# Antibody Fv substitutions at the interface with a Microbacterium DUF3499 family protein

The target was a DUF3499 family protein from Microbacterium.

Target sequence: MDGRLCSKVGCAREAVATITYDYGDQMAALGPLGIASHPHAHDLCSPHADRVSVPAGWLIVRHEALRA

Starting Fv, numbered sequentially along each chain: VH: EVQLVQSGAELKKPGESLKISCKASGYNIDNYPMVWVRQMPGEGLEWMGSIDFHFEPARYSLSFEGRVTFSVDKSTTTAYLQWSSLKVSDSAIYYCAREIQVGRTLYYFDPWGQGTLVTVSS VL: DIVMTQSPSSLSASVGDRVTITCRASQSIGNRLNWYQQKPGKAPKVLIYAASNLHSGIPSRFSGSGSGSHFTLTISSLQPEDFATYYCQEQSLSGRATFGQGTKVEIK

Folding the sequences together gives this model.
């Protein structure tokens, strides 16, 4: 928990968000840093969370709390 | 037809590097993770970890973290498993498999590649 | 931290016999339990997913049951082509997977 870092290769920034990919529904959810209870959940710093992309045809849902 | 075709058998010496491949075809690779599984001679199956074709980094089993690297090349629809310095204890058959999600929390592996035999001996 | 234990480790049976293989999880995993068959020299293939769902193309003599921490795979009438090793596999909510140690089925 303490010192959770961004998952992007070469990034040393502190993570502020978690992205979870749901391959069954072809969607991703980006929300506040939390307990990752799903496979394919990854922690991201603010810049990487802002630029995260998903495969063509997928839906990405961004939690309002990340717009501060 | 969904297929996973793995690279051929490898005979290596301790300390050498190795990269083996798993070529996927017949499906949209962005929609399914790829997993790697080890089977040591005469033994059972061990999950090594998984990787998404659209998102690095990979997720590793604790037993394999720091020991292997997974990578992908979307342009060739190929996943890779590599070692920087092989040990005799790395001698095994290595399988790739496609991960299927059912509902929110259930996953299984289908299909599997045919396996790559890696033999490391001095 | 989940340990998967299969029993028996091996068995011998005759064609036509009913065969039951069990898998125990060290903690409750709901229905997140899959079964695979591996024939000698071949890759594994999925038989049953989510404890009880028969995968496409798998003969109906295979069935799975159980939930929580105790699961069974049943072959209702053993056939010569069922000579194989069978593995249960769980997947944690964090996406990590664990296989049981396997059950080798030999035909008398």
């Amino acid at each position: 928990m303490d010192g959770r870092l961004c998952s992007k290769v070469g990034c040393a920034r502190e993570a502020v968000a978690t992205i979870t990919y749901d391959y069954g529904d072809q969607m991703a959810a980006l929300g506040p840093l939390g307990i990752a209870s799903h496979p394919h959940a990854h922690d991201l710093c603010s810049p990487h969370a802002d630029r995260v992309s998903v495969p063509a045809g997928w839906l990405i849902v961004r939690h309002e709390a990340l717009r501060a | 037809e969904v297929q996973l075709v793995q690279s051929g058998a490898e005979l290596k010496k301790p300390g050498e590097s190795l990269k083996i491949s798993c070529k996927a075809s017949g499906y949209n690779i962005d929609n399914y993770p790829m997993v790697w599984v080890r089977q040591m001679p005469g033994e059972g199956l061990e999950w090594m970890g998984s990787i998404d074709f659209h998102f690095e980094p990979a997720r590793y089993s604790l037993s394999f973290e720091g020991r292997v690297t997974f990578s992908v090349d979307k342009s060739t629809t190929t996943a890779y498993l590599q070692w920087s310095s092989l040990k005799v204890s790395d001698s095994a058959i290595y399988y790739c498999a496609r991960e299927i999600q059912v509902g929110r929390t259930l996953y299984y592996f289908d299909p599997w590649g045919q396996g790559t035999l890696v033999t490391v001996s001095s | 931290d989940i340990v998967m234990t299969q029993s028996p480790s091996s068995l011998s049976a005759s064609v036509g016999d009913r065969v039951t293989i069990t898998c125990r999880a060290s903690q409750s995993i709901g229905n997140r339990l899959n079964w695979y068959q591996q024939k000698p020299g071949k890759a594994p293939k999925v038989l049953i997913y989510a404890a009880s769902n028969l995968h496409s193309g798998i003969p109906s003599r295979f069935s799975g049951s159980g939930s929580g921490s105790h699961f069974t795979l049943t072959i209702s009438s053993l056939q010569p082509e069922d000579f194989a090793t069978y593995y249960c596999q769980e997947q944690s909510l964090s996406g990590r997977a664990t296989f049981g140690q396997g059950t080798k089925v030999e035909i008398k």

All structures and outcomes described here were computed predictions, and none was tested experimentally.

## CDR-H2 and the neighbouring loops

The first candidate combined heavy-chain Phe55→Leu and Glu99→Asp, and it ranked worse than the starting Fv, which served as the template. In the template, Phe55 of CDR-H2 lay against target Lys8, Tyr21 and His42, while Glu99 of CDR-H3 formed a hydrogen bond with target His40. Leucine removed the aromatic ring, and aspartate shortened the reach of the carboxylate. No reliable binding pose was predicted, and either change could have been responsible.

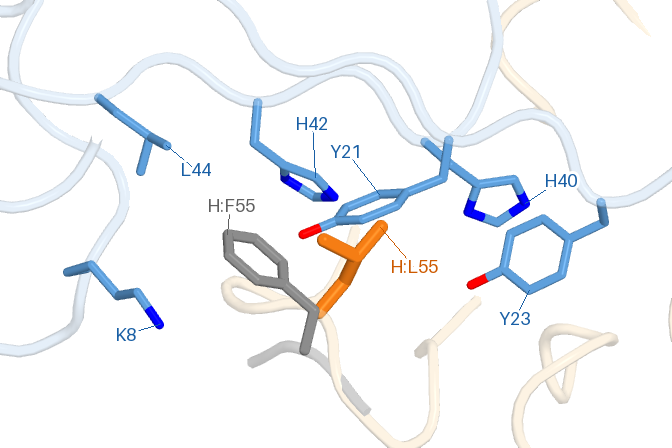
Heavy-chain Phe55→Leu is overlaid on the template pose near target Lys8, Tyr21 and His42, with the old side chain in gray, the new one in orange and target residues in blue. Each close-up shows one of several predicted models, with close polar atoms joined by dashes; only those that persist from model to model count as bonds in the text.

Heavy-chain Asp30→Glu with light-chain Leu93→Tyr left the ranking essentially unchanged, and the template was kept. Glutamate rested on target Pro55 as aspartate had. In CDR-L3, tyrosine contacted target Ser37 in place of the leucine's main-chain hydrogen bond with target His38, and heavy-chain Pro57 lost contact with target Ser7. The interface appeared to tolerate this exchange without benefiting from it.

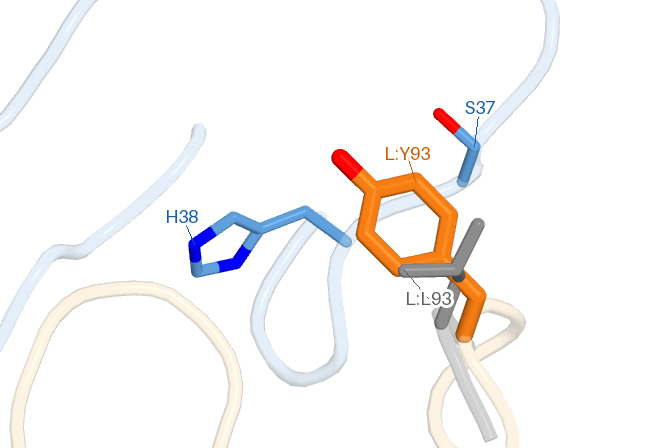
Light-chain Leu93→Tyr is shown beside target Ser37 and His38.

On its own, heavy-chain Arg104→Tyr ranked worse. This CDR-H3 arginine had only grazed target His38, yet the tyrosine variant could not be placed with confidence. So slight a contact did not explain the result, although the loss of a positive charge or the addition of a rigid ring may have mattered.

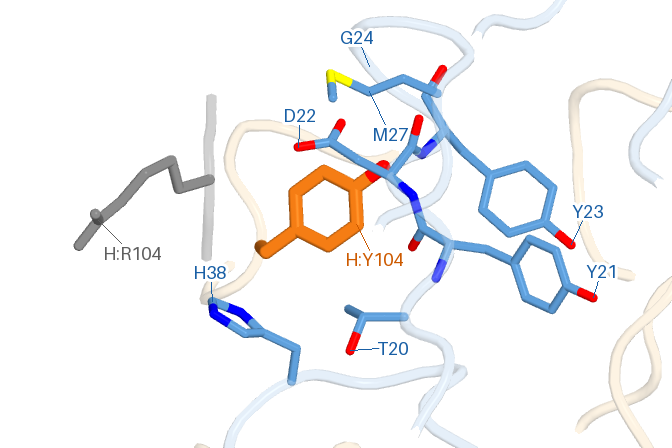
Heavy-chain Arg104→Tyr is overlaid on the template pose near target Asp22, Tyr23 and His38.

A candidate carrying heavy-chain His54→Met and Glu99→Asn also ranked below the template. The CDR-H2 histidine had sat among the rings of target Tyr21, Tyr23 and Pro55, and methionine offered neither its flat face nor its polar nitrogens. Asparagine put a shorter, neutral group where glutamate had bonded to target His40. The predicted complex was too uncertain to assign new contacts.

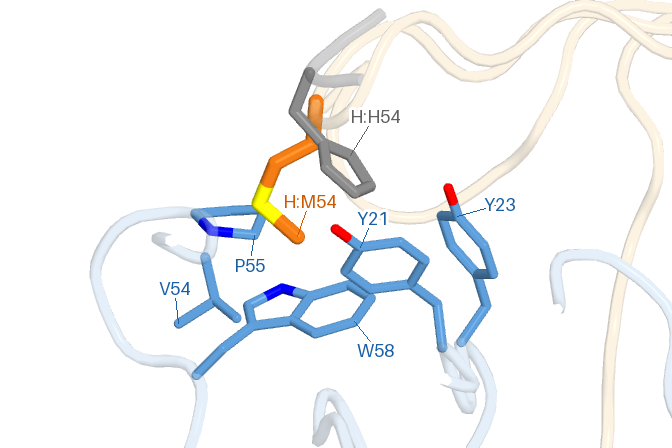
Heavy-chain His54→Met is superimposed on the template pose with target Tyr21, Tyr23 and Pro55.

Pairing heavy-chain Phe55→Ile with Glu99→Thr gave a worse ranking. Isoleucine remained hydrophobic but presented a branched shape to target Lys8, Tyr21 and His42, and threonine was probably too short to reproduce the bond to target His40. No dependable pose emerged, and the two effects could not be separated.

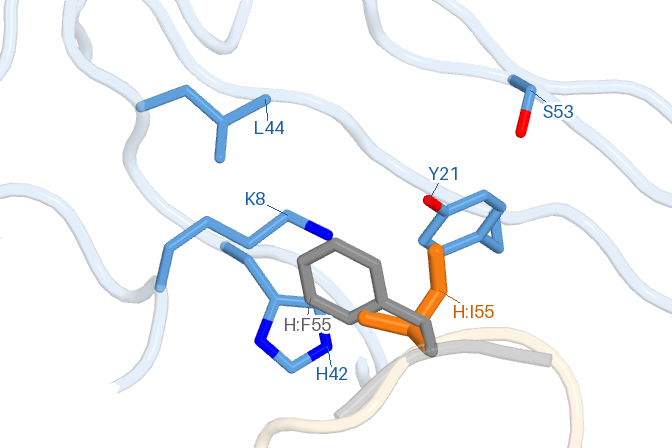
Heavy-chain Phe55→Ile is overlaid on the template pose near target Lys8, Tyr21 and His42.

Heavy-chain Phe55→Tyr together with light-chain Gln91→Ile ranked worse. Tyrosine preserved the ring that had contacted target Lys8, Tyr21 and His42, but added a hydroxyl, which generally needs both room and a polar partner when buried. The light-chain glutamine had made only marginal contact with target Pro39. Without a trustworthy pose, it was unclear whether the hydroxyl or the new nonpolar residue in CDR-L3 was at fault.

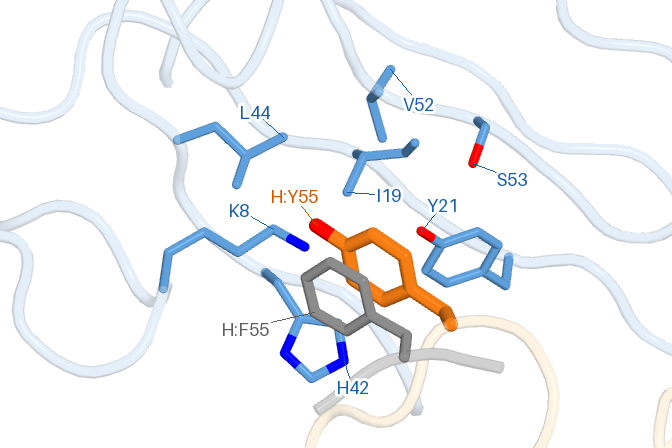
Heavy-chain Phe55→Tyr is superimposed on the template pose among target Lys8, Ile19, Tyr21 and His42.

## CDR-H1 and its flanking contacts

With heavy-chain Tyr32→Lys and Tyr107→His, the ranking worsened. Tyr32 of CDR-H1 had brushed target Tyr23, and Tyr107 of CDR-H3 had rested on target Pro39. Aromatic faces pair well with proline, so the smaller histidine may have covered it less effectively, while lysine may have disturbed the packing of CDR-H1. The position of the Fv on the target was left uncertain.

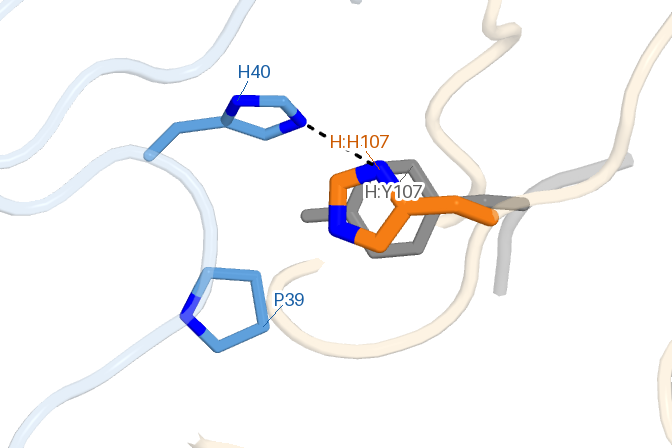
Heavy-chain Tyr107→His is shown with target Pro39 and His40.

The combination of heavy-chain Asn31→Leu and light-chain Ser94→Gly ranked worse than the template. A leucine side chain could not make the asparagine's hydrogen bond to target Trp58. The serine had only skimmed target Ser37, His38 and Pro39, but glycine could have made CDR-L3 more flexible. No reliable pose was available to test either explanation.

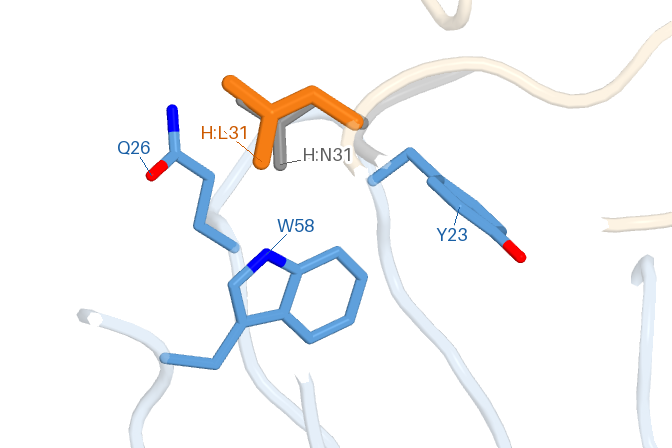
Heavy-chain Asn31→Leu is shown near target Tyr23, Gln26 and Trp58.

## CDR-H2 and CDR-H3

Heavy-chain Asp52→Tyr and Phe55→Asn together ranked worse. The aspartate had both packed against target Tyr23 and hydrogen-bonded to it, and a much larger tyrosine may have crowded that contact. Asparagine removed the ring that had faced target Lys8, Tyr21 and His42. The prediction did not settle on a binding mode, and the starting Fv remained the template.

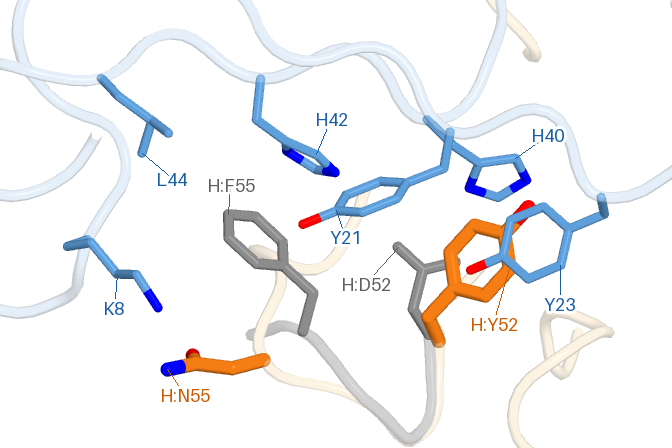
Heavy-chain Asp52→Tyr and Phe55→Asn are overlaid on the template pose near target Lys8, Tyr21, Tyr23 and His42.

On its own, heavy-chain Ala58→Val ranked far better, and this candidate became the template. Alanine had made no consistent target contact, whereas valine packed against target Val9 and formed a backbone-to-backbone hydrogen bond with target Ser7. Heavy-chain Glu56 gained a similar bond with target Val9. Because β-branched residues favor an extended backbone, valine may have helped CDR-H2 pair with this target loop in the manner of a strand.

The effects spread beyond the substituted residue. Heavy-chain Pro57 shifted from target Ser7 to Tyr21, heavy-chain Thr105 gained contact with target Pro39, and heavy-chain Gln101 stopped packing against target Gly24.

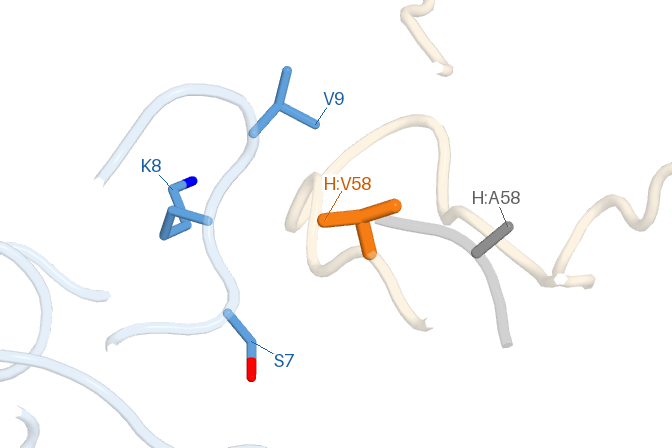
Heavy-chain Ala58→Val is shown beside target Ser7, Lys8 and Val9.

Against the new template, heavy-chain Glu99→Gly with Tyr107→Lys ranked far worse. Glycine removed the side chain that had bonded to target His40, and a flexible, charged lysine replaced a ring that now lay against target Tyr23, Pro39 and His40. Both substitutions therefore affected the same target patch, which may explain why no credible pose was obtained.

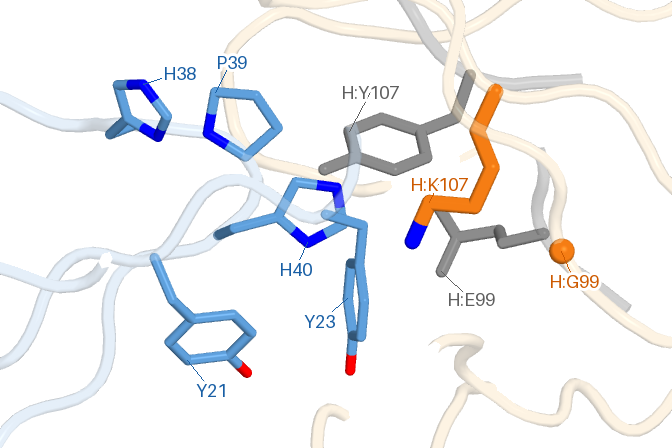
Heavy-chain Glu99→Gly and Tyr107→Lys are shown with target Tyr23, Pro39 and His40.

Heavy-chain Phe55→Leu and Tyr107→Asp likewise produced a much worse ranking. In this template, the phenylalanine contacted target Tyr21, Val54, Pro55 and Trp58, and its backbone bonded to target Lys8. Leucine probably filled that largely nonpolar site less fully, while aspartate offered a small, charged group in place of the ring against target Tyr23, Pro39 and His40. The complex could not be modelled with confidence.

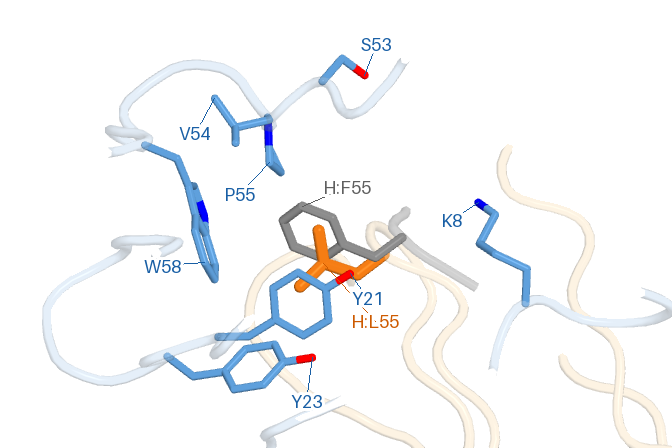
Heavy-chain Phe55→Leu is overlaid on the template pose among target Tyr21, Val54, Pro55 and Trp58.

The candidate with heavy-chain Ile51→Val and His54→Val ranked far below the template. The isoleucine had touched target Val9, and the histidine had hydrogen-bonded to both the backbone and side chain of target Ser53 while resting on target Val54 and Pro55. Valine shortened the first side chain and removed the polar groups of the second. The pose was unresolved, and either loss could have contributed.

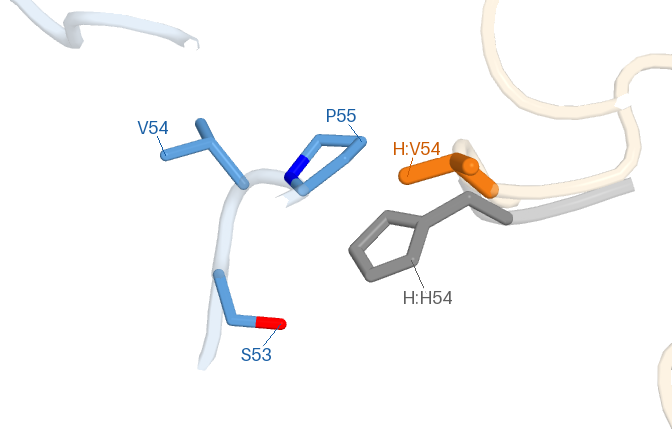
Heavy-chain His54→Val is superimposed on the template pose with target Ser53, Val54 and Pro55.

Heavy-chain Pro57→Val with light-chain Ala97→Ser ranked far better, and both substitutions joined heavy-chain Val58 in the template. The new valine kept the proline's contacts with target Tyr21 and His42 and added target Ser7, while heavy-chain Phe55 gained target Ile19. The improvement came despite the loss of the hydrogen bond from heavy-chain Asn31 to target Trp58, and of packing by heavy-chain Pro33 and Asp52 against target His40 and Tyr23, respectively.

Releasing the constraint of the proline ring may have let CDR-H2 fit the target more closely. Light-chain residue 97 made no persistent target contact as either alanine or serine, but an indirect contribution could not be excluded because neither substitution was tested alone.

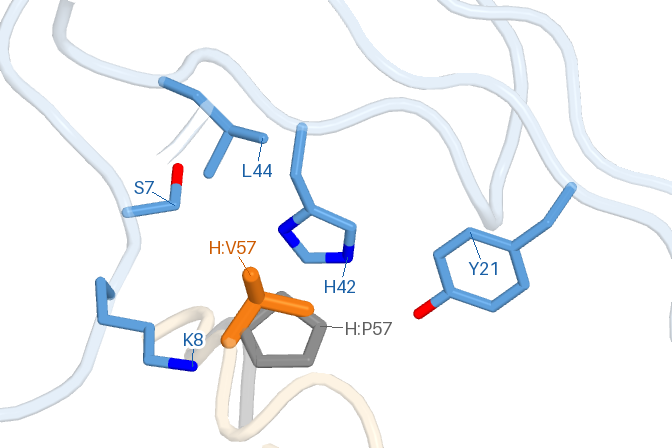
Heavy-chain Pro57→Val is shown near target Ser7, Tyr21 and His42.

The single substitution heavy-chain Arg59→Asn ranked far worse than this template. Arginine had hydrogen-bonded to the backbone of target Pro39 and Ala41 and lain against target His42, whereas asparagine retained only a glancing contact with that histidine. Heavy-chain Gln101 and Thr105 lost their packing against target Tyr23 and Pro39, respectively, and light-chain Leu93 lost its main-chain bond with target His38. New packing and a hydrogen bond between heavy-chain Tyr107 and target His40 did not compensate. The long arginine, with its several hydrogen-bond donors, probably held this target loop in place for the other CDRs.

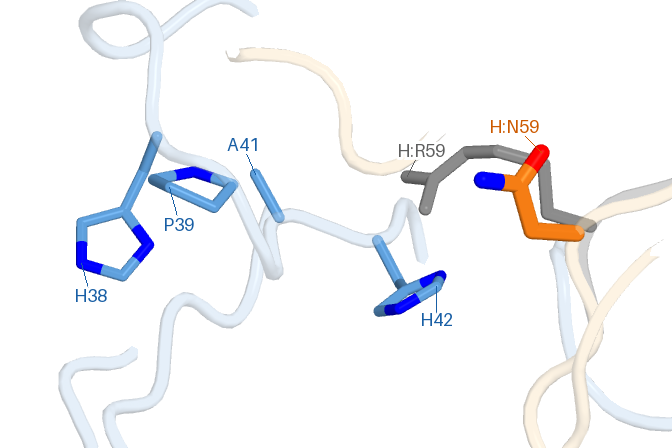
Heavy-chain Arg59→Asn is shown with target His38, Pro39, Ala41 and His42.

When heavy-chain Glu56→Asp was combined with Tyr107→Thr, the ranking was much worse. Aspartate preserved the main-chain bond with target Val9 but packed against that residue instead of target Lys8. Threonine only grazed target Pro39 and His40, where tyrosine had rested on the proline, and heavy-chain Phe55 lost target Ile19. Heavy-chain Asn31 and Gln101 gained hydrogen bonds to target Trp58 and His40, respectively, and heavy-chain Val57 reached target Lys8. These gains apparently counted for less than the lost packing.

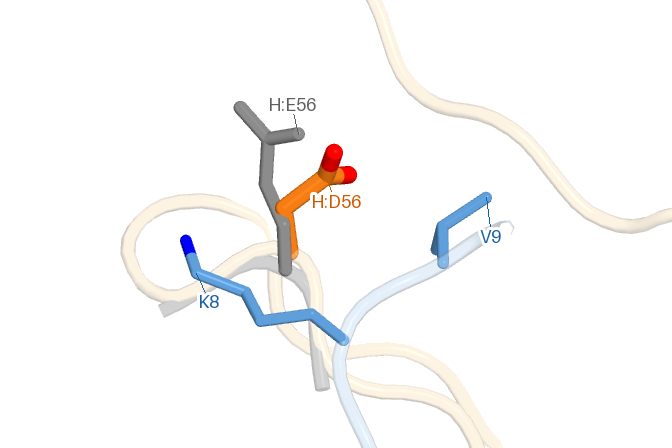
Heavy-chain Glu56→Asp is shown beside target Lys8 and Val9.

Heavy-chain Phe55→Gln with Arg104→Lys ranked worse. The phenylalanine had occupied a hydrophobic site formed by target Ile19, Tyr21, Val52, Val54 and Trp58. Glutamine kept the backbone bond to target Lys8 and added hydrogen bonds to target Tyr21 and the backbone of target Ser53, but it packed only against the tyrosine. Lysine formed salt bridges with target Asp22 and Asp25 and a backbone bond to target His38, all residues that arginine had scarcely reached. Heavy-chain Asn31 also regained its bond to target Trp58. The added polar contacts seemed insufficient to replace the burial of the ring.

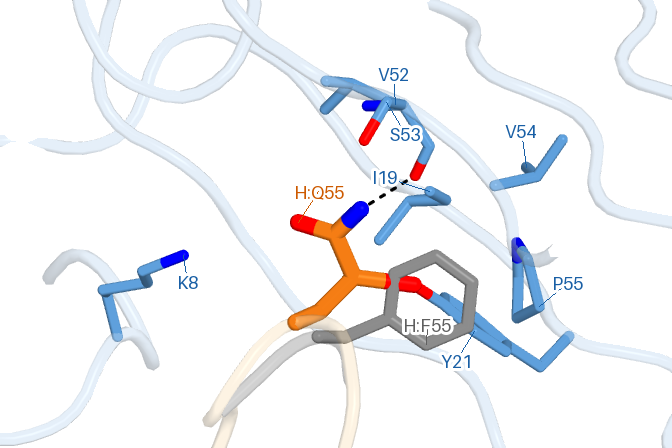
Heavy-chain Phe55→Gln is shown among target Ile19, Tyr21, Val52, Ser53 and Val54.

Combining heavy-chain Phe55→Val with the reversion Val58→Ala gave a far worse ranking. Valine retained the backbone bond to target Lys8, but within the hydrophobic site it reached only target Tyr21. Alanine lost the main-chain bond with target Ser7, consistent with the earlier result at this position. Heavy-chain Ile51, Glu56 and Arg59 also lost their packing against target Val9, Lys8 and His42, respectively. Although heavy-chain Asn31, Pro33 and Asp52 recovered their earlier contacts, much of CDR-H2 appeared to have loosened, and the template was retained.

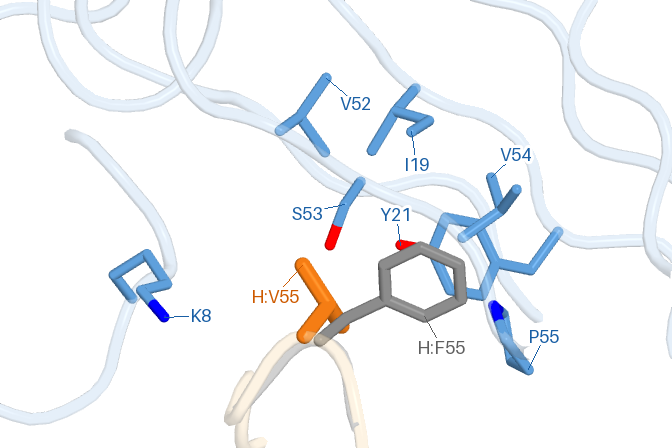
Heavy-chain Phe55→Val is shown near target Lys8, Ile19, Tyr21, Val52 and Val54.

## The interface as a whole

The best design carried heavy-chain Pro57→Val and Ala58→Val together with light-chain Ala97→Ser. It ranked far better than the starting Fv, and its interface was predicted with confidence.

Final Fv: VH: EVQLVQSGAELKKPGESLKISCKASGYNIDNYPMVWVRQMPGEGLEWMGSIDFHFEVVRYSLSFEGRVTFSVDKSTTTAYLQWSSLKVSDSAIYYCAREIQVGRTLYYFDPWGQGTLVTVSS VL: DIVMTQSPSSLSASVGDRVTITCRASQSIGNRLNWYQQKPGKAPKVLIYAASNLHSGIPSRFSGSGSGSHFTLTISSLQPEDFATYYCQEQSLSGRSTFGQGTKVEIK

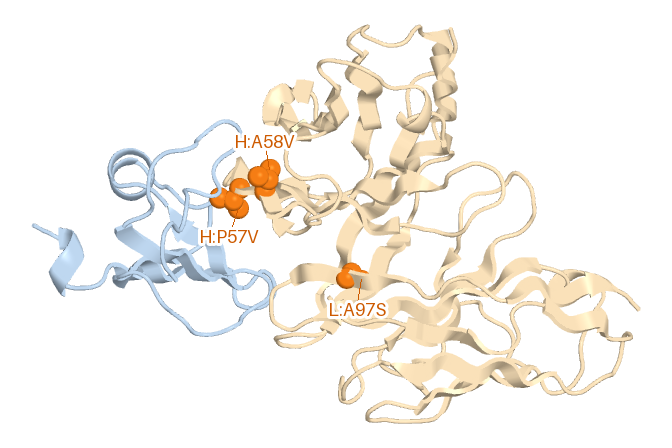
The whole final complex is shown with the target in pale blue, the Fv in pale orange and the side chains that differ from the start as orange spheres.

The predictions favored an interface carried by CDR-H2, with the backbone of heavy-chain residues 56 and 58 paired to target Val9 and Ser7. Valine at heavy-chain position 58 had the most direct support, while valine at position 57 was favored as part of a pair. Heavy-chain position 59 called for the reach of arginine toward the backbone of target Pro39 and Ala41. At heavy-chain position 55, phenylalanine suited the hydrophobic site around target Ile19, Tyr21 and Trp58. Every aliphatic, amide or tyrosine replacement there ranked worse, although each came with a second substitution.

Around this core, the predictions favored keeping heavy-chain His54 bonded to target Ser53, heavy-chain Asp52 to target Tyr23 and heavy-chain Glu99 to target His40, with the ring of heavy-chain Tyr107 on target Pro39. These preferences also rested on paired substitutions. The changes to avoid were shortening these anchoring side chains, placing tyrosine at heavy-chain position 104, and giving up aromatic packing in exchange for additional hydrogen bonds or salt bridges.